# Designing a nanobody against a PilZ domain-containing protein

Our target was a PilZ domain-containing protein from Bacillales.

The target sequence: MADIPTLQPFLNDSKLQRGGMLQMQISKQGQAPIPIIVEHAKAGYLVVSYEANTTENLQILGSHVRVRWENDASVHTVEMEVVQEQTVWPIKLLGLIPLSVSVEIALRGRQEPIAPDFIIQVPYKVMGARPSEERGEGVLLKFSPTRLVIGTDGYVAKGDFVNLSFSIPHFKQEIVGMGKVVEKNFEDSKALIELIFTDISKQNHEWIKKYYKMLQETASS

The starting nanobody, numbered sequentially along the chain: QVQLQESGGGLVQPGGSLRLSCAASGFTVGDDLMYWVRQAPEKGLEWVSTIRYNGGKIYYKDSVKGRFTVSRDNAKNTLYLQMNSLKPEDAAQYYCATVIDDISGKEYRGQGTQVTVSS

The predicted pose of the binder on its target:
């Protein structure tokens, strides 16, 4: 089962909530991206708006557009098709369906992953996997505010999206989020997967940052 | 079912005021983009004002800025249009509308309420 274009992995991203600001660019044109505002996001479609009087807007129905946004961990790019266009002056509304999805680690502020000071189990569920292969469990080997490195015996491949959870004992907080496997390696006969967050609440992300900072300060002492 | 019902129109002298109400059911006022349009006899629909979801920007046609104010009461699920300093050119059937978008872009509009301005 190949990649089905979907926004499902991102639906909890604050940028995809109503009022979130994204950037949109007509894929073939040399024009600069324009800001758009999320009105409604679902797994299979996105409704966005922008002010009609800020650009010369002809009908773009059927066009392909590139929609981009950045959260603290990732830069997301989704190629989408415009399938609905409506004007509620001065607002133009567009209905978009995804054609392909790309996720990259955010370029600013890369930080070296460090080992946690507790053994932290990371159960995960691979989206779209067969039932016998969809669940796995790993051990958190290293992390940074944007990345996790997990050792696992479960089946999971580069490019997979996984739901994951783990607890930070110091704060008694369960971290829940969606990650994309960006790398898979082997060390000491154990598979190592590197993930970036594609969907994580701001509060959960702050707990990860706090834990990372705490460990850095302890190690420097 | 999404339904919109306007009320509060009537006859007023130039310079007078009216407050129109738009009672909504089947959706929550403030969760969707809403707007006011009006239609005078033998004319097309004319845009008056647009309000985004809660906390969003409110837009007015230039000719009504400073005289008309849009507001909402979330507890009553109602949108209001306060019209002050009414002019004869404001006489029209006034409609509130929303677009509740599940990708179709379907527009919902009420039956309207008549505003008449004459001495």
């Amino acid at each position: 089962m190949a990649d089905i274009p979907t926004l499902q992995p991102f639906l909890n991203d604050s940028k995809l909530q109503r009022g979130g600001m994204l950037q949109m660019q007509i894929s073939k044109q040399g024009q600069a991206p324009i800001p758009i505002i999320v009105e409604h996001a679902k797994a299979g479609y996105l409704v966005v708006s922008y002010e009609a009087n800020t650009t010369e807007n002809l009908q773009i129905l059927g066009s392909h557009v590139r929609v981009r946004w950045e959260n603290d961990a990732s830069v997301h790019t989704v190629e989408m098709e415009v399938v609905q266009e409506q004007t509620v002056w001065p607002i133009k509304l567009l209905g978009l369906i995804p054609l392909s999805v790309s996720v990259e680690i955010a370029l600013r502020g890369r930080q070296e992953p460090i080992a946690p000071d507790f053994i932290i189990q990371v159960p995960y569920k691979v989206m779209g996997a067969r039932p016998s292969e969809e669940r796995g469990e790993g051990v958190l080997l290293k992390f940074s505010p944007t990345r996790l490195v997990i050792g696992t015996d479960g089946y999971v491949a580069k490019g997979d999206f996984v739901n994951l959870s783990f607890s930070i004992p110091h704060f008694k907080q369960e971290i829940v989020g969606m990650g994309k496997v960006v790398e898979k390696n082997f060390e000491d006969s154990k598979a190592l997967i590197e993930l970036i967050f594609t969907d994580i609440s701001k509060q959960n992300h702050e707990w990860i940052k706090k834990y990372y900072k705490m460990l850095q300060e302890t190690a420097s002492s | 079912q999404v339904q919109l019902q306007e009320s509060g129109g009537g006859l007023v002298q130039p310079g007078g005021s009216l407050r129109l109400s738009c009672a909504a059911s089947g959706f929550t006022v403030g969760d969707d983009l809403m707007y006011w349009v009006r239609q005078a006899p033998e004319k097309g629909l004319e845009w008056v004002s647009t309000i985004r979801y809660n906390g969003g920007k409110i837009y007015y046609k230039d000719s009504v800025k400073g005289r008309f104010t849009v507001s909402r009461d979330n507890a009553k699920n109602t949108l209001y249009l306060q019209m002050n300093s009414l002019k004869p050119e404001d006489a029209a059937q006034y409609y509130c509308a929303t677009v509740i978008d599940d990708i179709s872009g379907k527009e919902y509009r009420g039956q309207g309420t008549q505003v008449t301005v004459s001495s």

All structures here were computed, so take every effect on binding as a prediction rather than a measurement.

## CDR1 and the target's Arg18

Let's talk about Asp32 to His, in the binder's CDR1. It was predicted to help binding to the target. The aspartate had only grazed the target's Arg18, and the histidine did the same, so the contacts did not explain the gain. This mutant became the parent, the design on which further mutations were made.

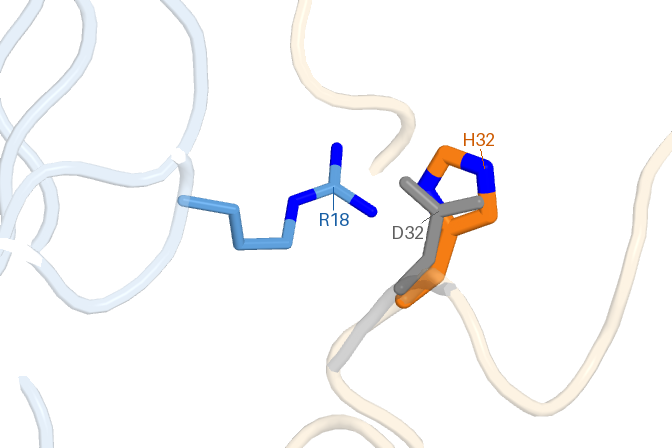
Binder Asp32 to His, with the old side chain in gray, the new one in orange and the target's Arg18 in blue. In every panel, a dashed line is a polar contact in that particular model; only those that persist from model to model count as bonds in the text.

After His32 to Glu, the predicted affinity for the target was lower. You might have expected an acid to pair with the target's Arg18, but glutamate hardly reached it either. Both acids had now fared worse than histidine, suggesting that negative charge was unwelcome here. His32 stayed.

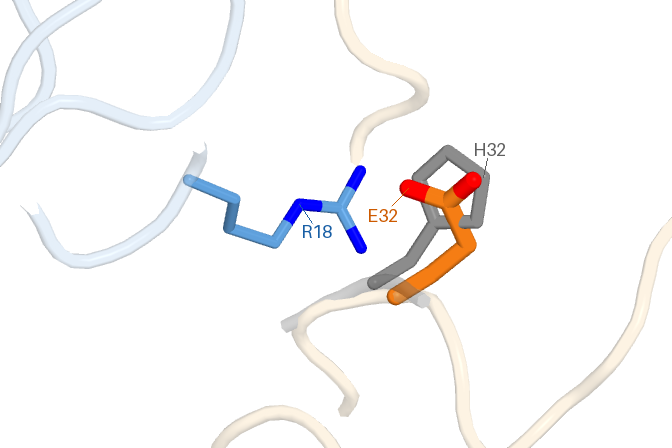
Binder His32 to Glu, beside the target's Arg18.

## CDR3 and CDR2 across the target's strands and loops

Summary for Asp101 to Pro, in CDR3: a neutral change in predicted binding. The aspartate had formed a salt bridge with the target's Arg18 and rested against His40. Proline merely brushed the target's Glu39, His40 and Val47, and binder Ser104 lost its backbone hydrogen bond to the target's Gln84. Apparently the salt bridge was dispensable, but with nothing gained, the parent kept Asp101.

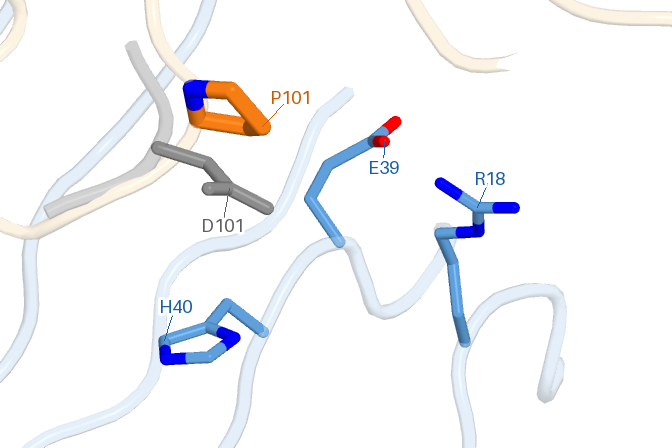
Binder Asp101 to Pro, with the target's Arg18, Glu39 and His40.

The Thr50 to Leu mutant, in CDR2, behaved in the predictions as a severely compromised binder. Threonine had hydrogen-bonded to the backbone of Trp89, in a target loop. With leucine, the complex could not be modelled reliably. Leucine is bulkier and has no hydroxyl, so I would infer that this spot suited a small polar residue. Thr50 was retained.

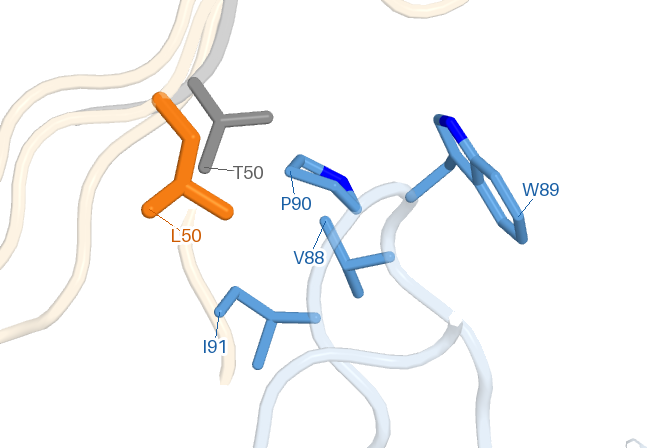
Binder Thr50 to Leu, with the target's Val88, Trp89, Pro90 and Ile91.

Modelled binding after Ser104 to Asp, in CDR3, was worse than that of the parent. The backbone hydrogen bond to the target's Gln84 survived, but binder Asp101 lost its salt bridge to the target's Arg18. Since Pro101 had given up that bridge at no cost, a likelier cause was the extra charge in an already acidic loop. The mutation was dropped.

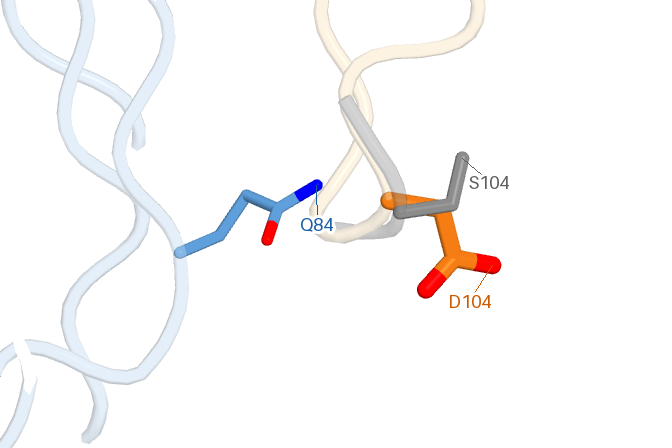
Binder Ser104 to Asp, beside the target's Gln84.

The binding call for Arg52 to Gly in CDR2, together with Asp101 to Glu in CDR3, was a predicted loss. Arg52 had made a salt bridge with the target's Glu39 and a hydrogen bond to Ser49, whereas glycine held no lasting contact. Glu101 kept the bridge to the target's Arg18 and touched Val47, but pressed its negative charge against Glu39. Binder Ser104 also lost its bond to the target's Gln84. Either mutation could have done the harm, and neither was kept.

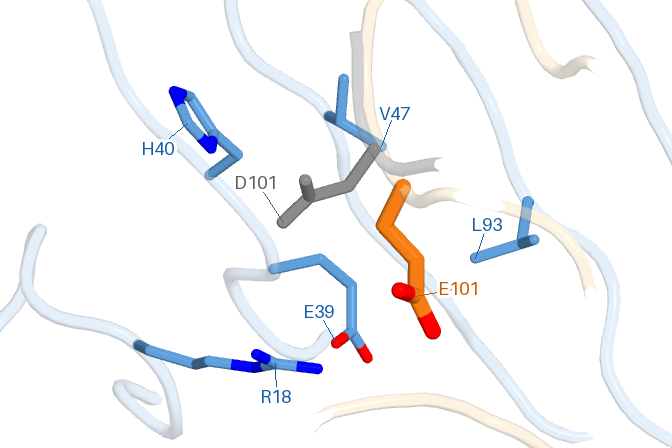
Binder Asp101 to Glu, with the target's Arg18, Glu39, His40 and Val47.

Let's talk about Tyr59 to Asn, in CDR2. It was predicted to hurt binding badly. Tyrosine had done two jobs, hydrogen-bonding to the target's Glu51 while lying against that residue, Pro90 and Ile91. The mutant gave no trustworthy bound structure, but asparagine presumably lacked both the reach and the broad face of the ring. The parent kept its tyrosine.

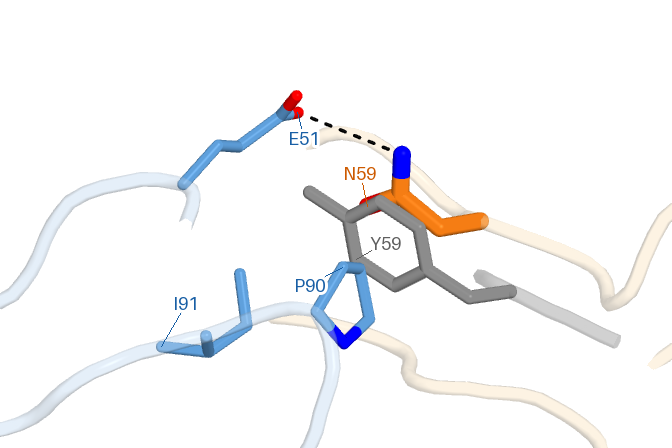
Binder Tyr59 to Asn, with the target's Glu51, Pro90 and Ile91.

After Asp101 to Gln, back in CDR3, the computed affinity was about the same. Glutamine gave up the contacts with the target's Arg18 and His40, and instead leaned on Glu39 and hydrogen-bonded to it. A neutral amide can donate a hydrogen bond to an acid, so this looked like an even trade of polar partners. The parent was unchanged.

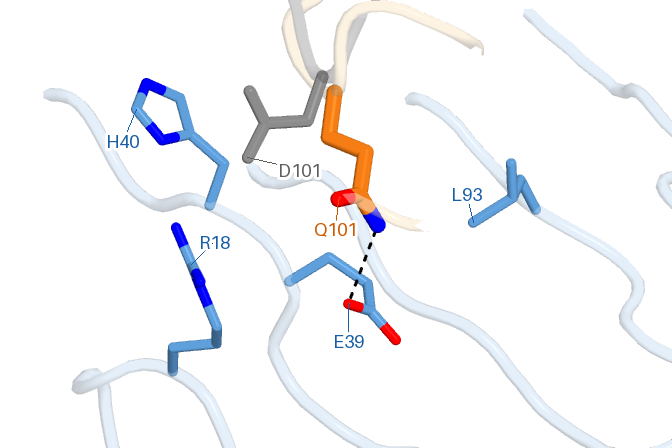
Binder Asp101 to Gln, with the target's Arg18, Glu39, His40 and Leu93.

Summary for Arg52 to Val, in CDR2: a major predicted setback. No dependable placement on the target emerged. Arginine had reached the target's Glu39 and Ser49, and a short, branched hydrocarbon could replace neither polar interaction and was probably too small to compensate by packing. Arg52 remained.

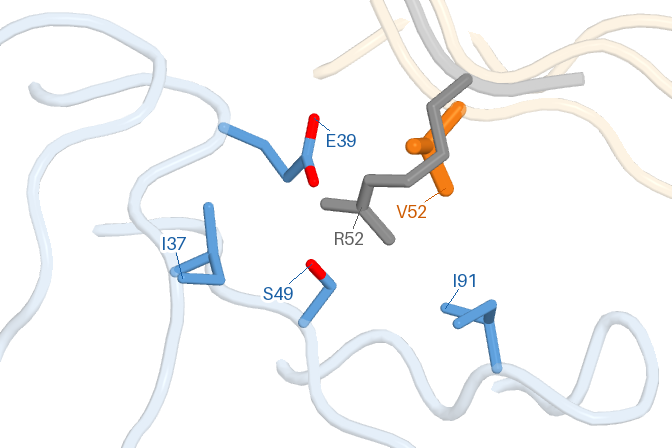
Binder Arg52 to Val, with the target's Ile37, Glu39, Ser49 and Ile91.

## The exposed face of the target's strands

The mutant combining Asp101 to Pro and Asp102 to Phe, both in CDR3, behaved as a compromised binder in the modelling. Asp102 had only skimmed the target's Tyr45 and Val47. Phenylalanine settled against both, plus Val83, Gln84 and Gly95, with a backbone hydrogen bond to Gln84. Binder Pro101 met the target's Val47, and binder Tyr53 picked up Gly19.

But binder Ile103 lost its hold on the target's Val83 and Gly95, and Ser104 lost its bond to Gln84. Because Pro101 alone had been neutral, the ring was the likely culprit, taking over surface that its neighbor already used. The pair was discarded.

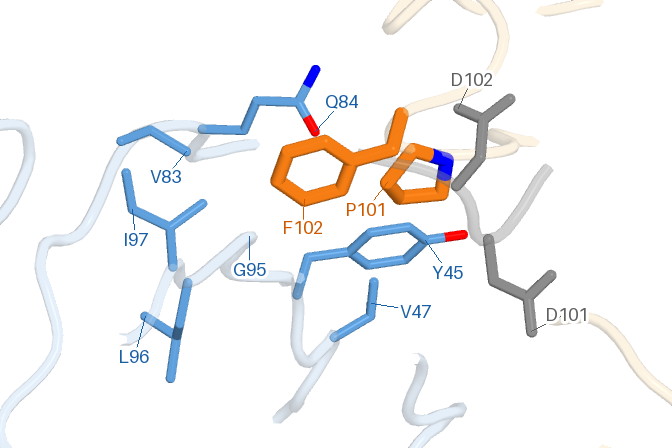
Binder Asp102 to Phe and Asp101 to Pro, with the target's Tyr45, Val47, Val83, Gln84 and Gly95.

Predicted binding after Leu33 to Glu in CDR1 and Val99 to Ile in CDR3 was far worse than that of the parent. In the starting design, Leu33 had sat against the target's Val88 and Ile91, and Val99 against Gln86 and Leu93. The mutant yielded no credible complex. Placing a charge on that hydrophobic patch was a plausible cause, though the larger isoleucine could also have contributed. Neither went forward.

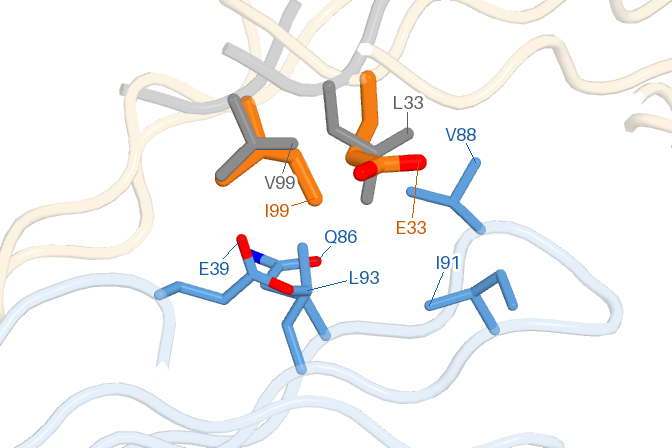
Binder Val99 to Ile and Leu33 to Glu, with the target's Gln86, Val88, Ile91 and Leu93.

The binding call for Ser104 to Asn with Gly105 to Leu, both in CDR3, was a predicted gain. Glycine had scarcely met the target's Gln84 and Gln86. Leucine spread across the target's Val47, Gln84, Glu85, Gln86, Leu93 and Leu94, and made a backbone hydrogen bond to Gln86. Asn104 only brushed Gln84, where serine had bonded, while binder Asp101 gained a backbone hydrogen bond to the target's His40.

Covering largely unused surface with a hydrophobic side chain seemed a reasonable explanation, but neither mutation was tested alone, so the credit belonged to the pair. Both entered the new parent.

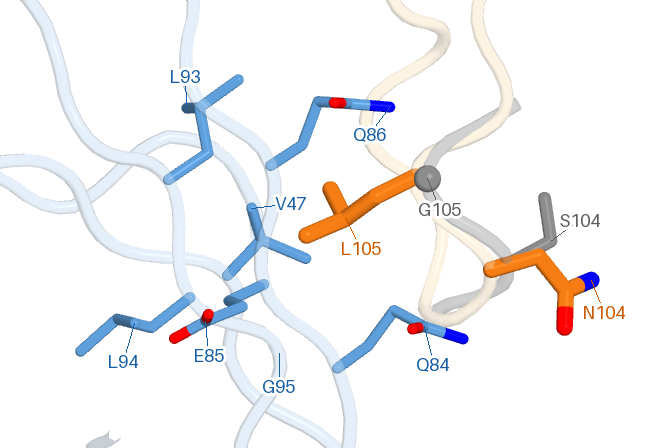
Binder Gly105 to Leu and Ser104 to Asn, with the target's Val47, Gln84, Glu85, Gln86, Leu93 and Leu94.

## Around the target's Glu39

Let's talk about Arg52 to Trp, in CDR2. It left predicted binding essentially unchanged. Tryptophan lost the salt bridge to the target's Glu39, but preserved the hydrogen bond to Ser49 and the contact with Ile91, and lay against the target's Ile37, Ser49 and Tyr50. Elsewhere, binder Asp101 gained contact with Glu39, while binder Trp47 and Val99 let go of the target's Pro90 and Val88, respectively. A large side chain with a hydrogen-bond donor could apparently stand in where valine could not. The parent still kept arginine.

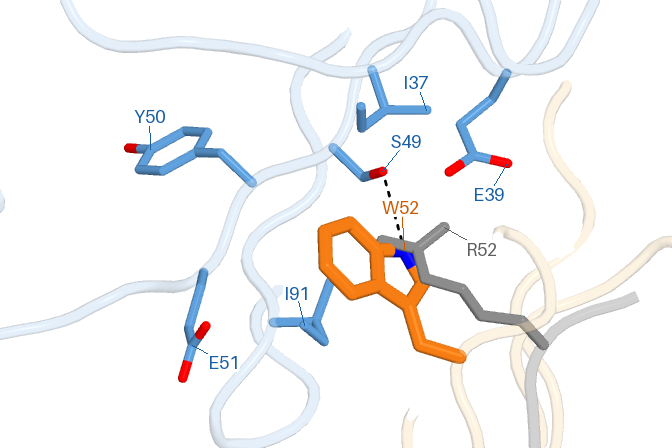
Binder Arg52 to Trp, with the target's Ile37, Glu39, Ser49, Tyr50 and Ile91.

After Asp101 to Leu, in CDR3, the expected affinity for the target was higher. In this parent, aspartate had a salt bridge to the target's Arg18 and a backbone hydrogen bond to His40, but also sat near the like charge of Glu39. Leucine exchanged all that for contact with the target's Leu93. Binder Thr50 gained the target's Val88, while binder Leu33 and Leu105 lost Ile91 and Val47, respectively.

Proline and glutamine had also removed the charge, in an earlier parent, without benefit. So I would suspect that hydrophobic packing mattered, beyond any relief of repulsion. Leu101 was carried forward.

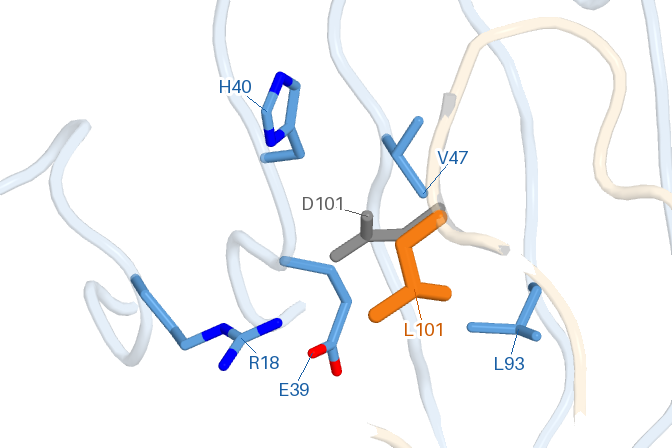
Binder Asp101 to Leu, with the target's Arg18, Glu39, His40 and Leu93.

## CDR3 along the target's Gln84 and Gln86

Summary for Asp102 to Leu with Leu105 to Ile: a large setback in predicted binding. Leu102 traded faint contact with the target's Tyr45 and Val47 for equally faint contact with His40 and Lys42. Ile105 covered much the same surface as leucine, gaining the target's Val47 and losing Glu85, but its backbone hydrogen bond moved from Gln86 to Gln84.

The changes spread. Binder Leu33 shifted from the target's Leu93 to Val88 and Ile91, binder Thr50 and Val99 lost Val88 and Gln86, respectively, and binder Asp31 gained a salt bridge to Arg18. Perhaps the loop had settled less favorably along the strand, though I could not assign that to one mutation. The parent stood.

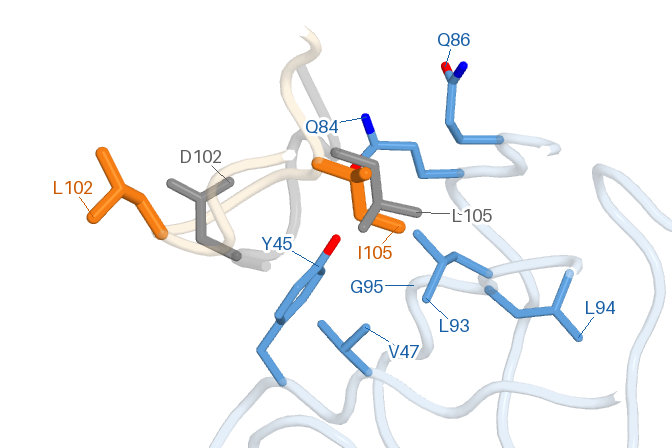
Binder Leu105 to Ile and Asp102 to Leu, with the target's Tyr45, Val47, Gln84, Gln86 and Leu93.

The mutant pairing Arg52 to Gly in CDR2 with Leu105 to Phe in CDR3 was modelled as a badly compromised binder. Glycine again offered nothing in place of arginine's contacts with the target's Glu39, Ser49 and Ile91. Phenylalanine covered leucine's patch plus the target's Val47, but lacked the backbone hydrogen bond to Gln86. Binder Thr50 and Val99 both came off the target's Val88, and Asn104 lost the backbone bond to Gln84 that it made in this parent. Both mutants containing Gly52 had fared poorly, although neither isolated it. This pair was set aside.

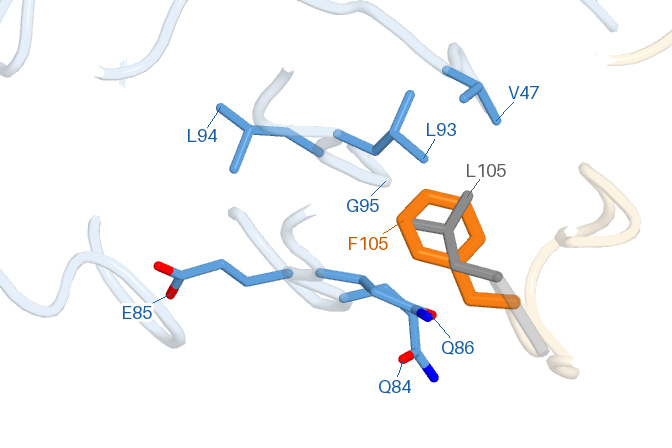
Binder Leu105 to Phe, with the target's Val47, Gln84, Glu85, Gln86, Leu93 and Leu94.

Computed binding after Val99 to Asn, in CDR3, was worse than that of the parent. Valine had nestled among the target's Gln86, Val88 and Leu93, and asparagine retained only Leu93. Binder Leu105 also lost its contact with the target's Glu85 and its backbone bond to Gln86. A polar amide probably suited this largely hydrophobic spot less well, and Val99 stayed.

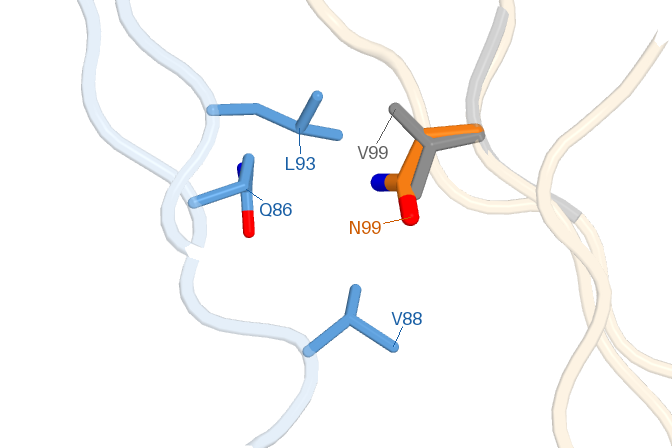
Binder Val99 to Asn, with the target's Gln86, Val88 and Leu93.

## The interface as a whole

The best design carried Asp32 to His, Asp101 to Leu, Ser104 to Asn and Gly105 to Leu. It was predicted to bind far better than the starting nanobody, with moderate confidence in the modelled interface.

Its sequence: QVQLQESGGGLVQPGGSLRLSCAASGFTVGDHLMYWVRQAPEKGLEWVSTIRYNGGKIYYKDSVKGRFTVSRDNAKNTLYLQMNSLKPEDAAQYYCATVILDINLKEYRGQGTQVTVSS

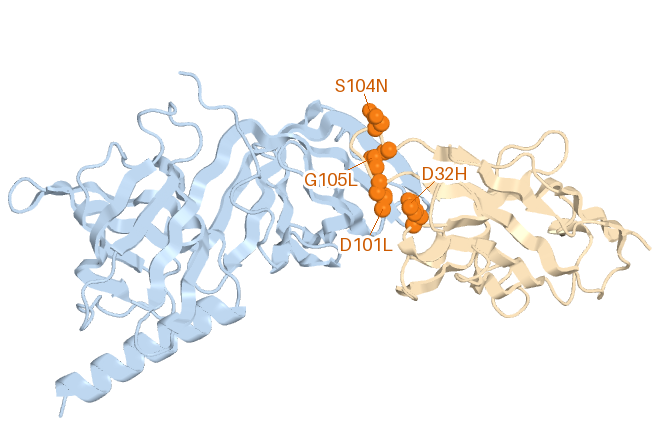
The whole final complex, with the target in pale blue, the binder in pale orange and side chains that differ from the start as orange spheres.

So what did this target want? The predictions favored hydrophobic side chains around its Val88 and Leu93, supplied by binder Leu33, Tyr35, Val99, Leu101 and Leu105, with Ile103 covering the target's Tyr45, Val83 and Gly95. They also favored backbone hydrogen bonds from binder Asn104 and Leu105 to the target's Gln84 and Gln86. Every mutant that lost the Gln86 bond fared worse, though each lost other contacts too.

In CDR2, they favored a small hydroxyl-bearing residue at 50, bonded to the backbone of the target's Trp89 alongside framework Trp47, and tyrosine at 59, against Glu51, Pro90 and Ile91. Binder position 52 suited a large hydrogen-bond donor, either arginine or tryptophan. Binder Asp31 and Tyr53 met the target's Arg18, and binder Lys57 paired with Glu51, but like Tyr35 and Trp47, these were never varied.

Finally, the predictions argued against acids at binder positions 32 and 104, and possibly 33, against short side chains at 52 or 59, and against a polar residue at 99. They favored added bulk where it covered free target surface without displacing a neighbor.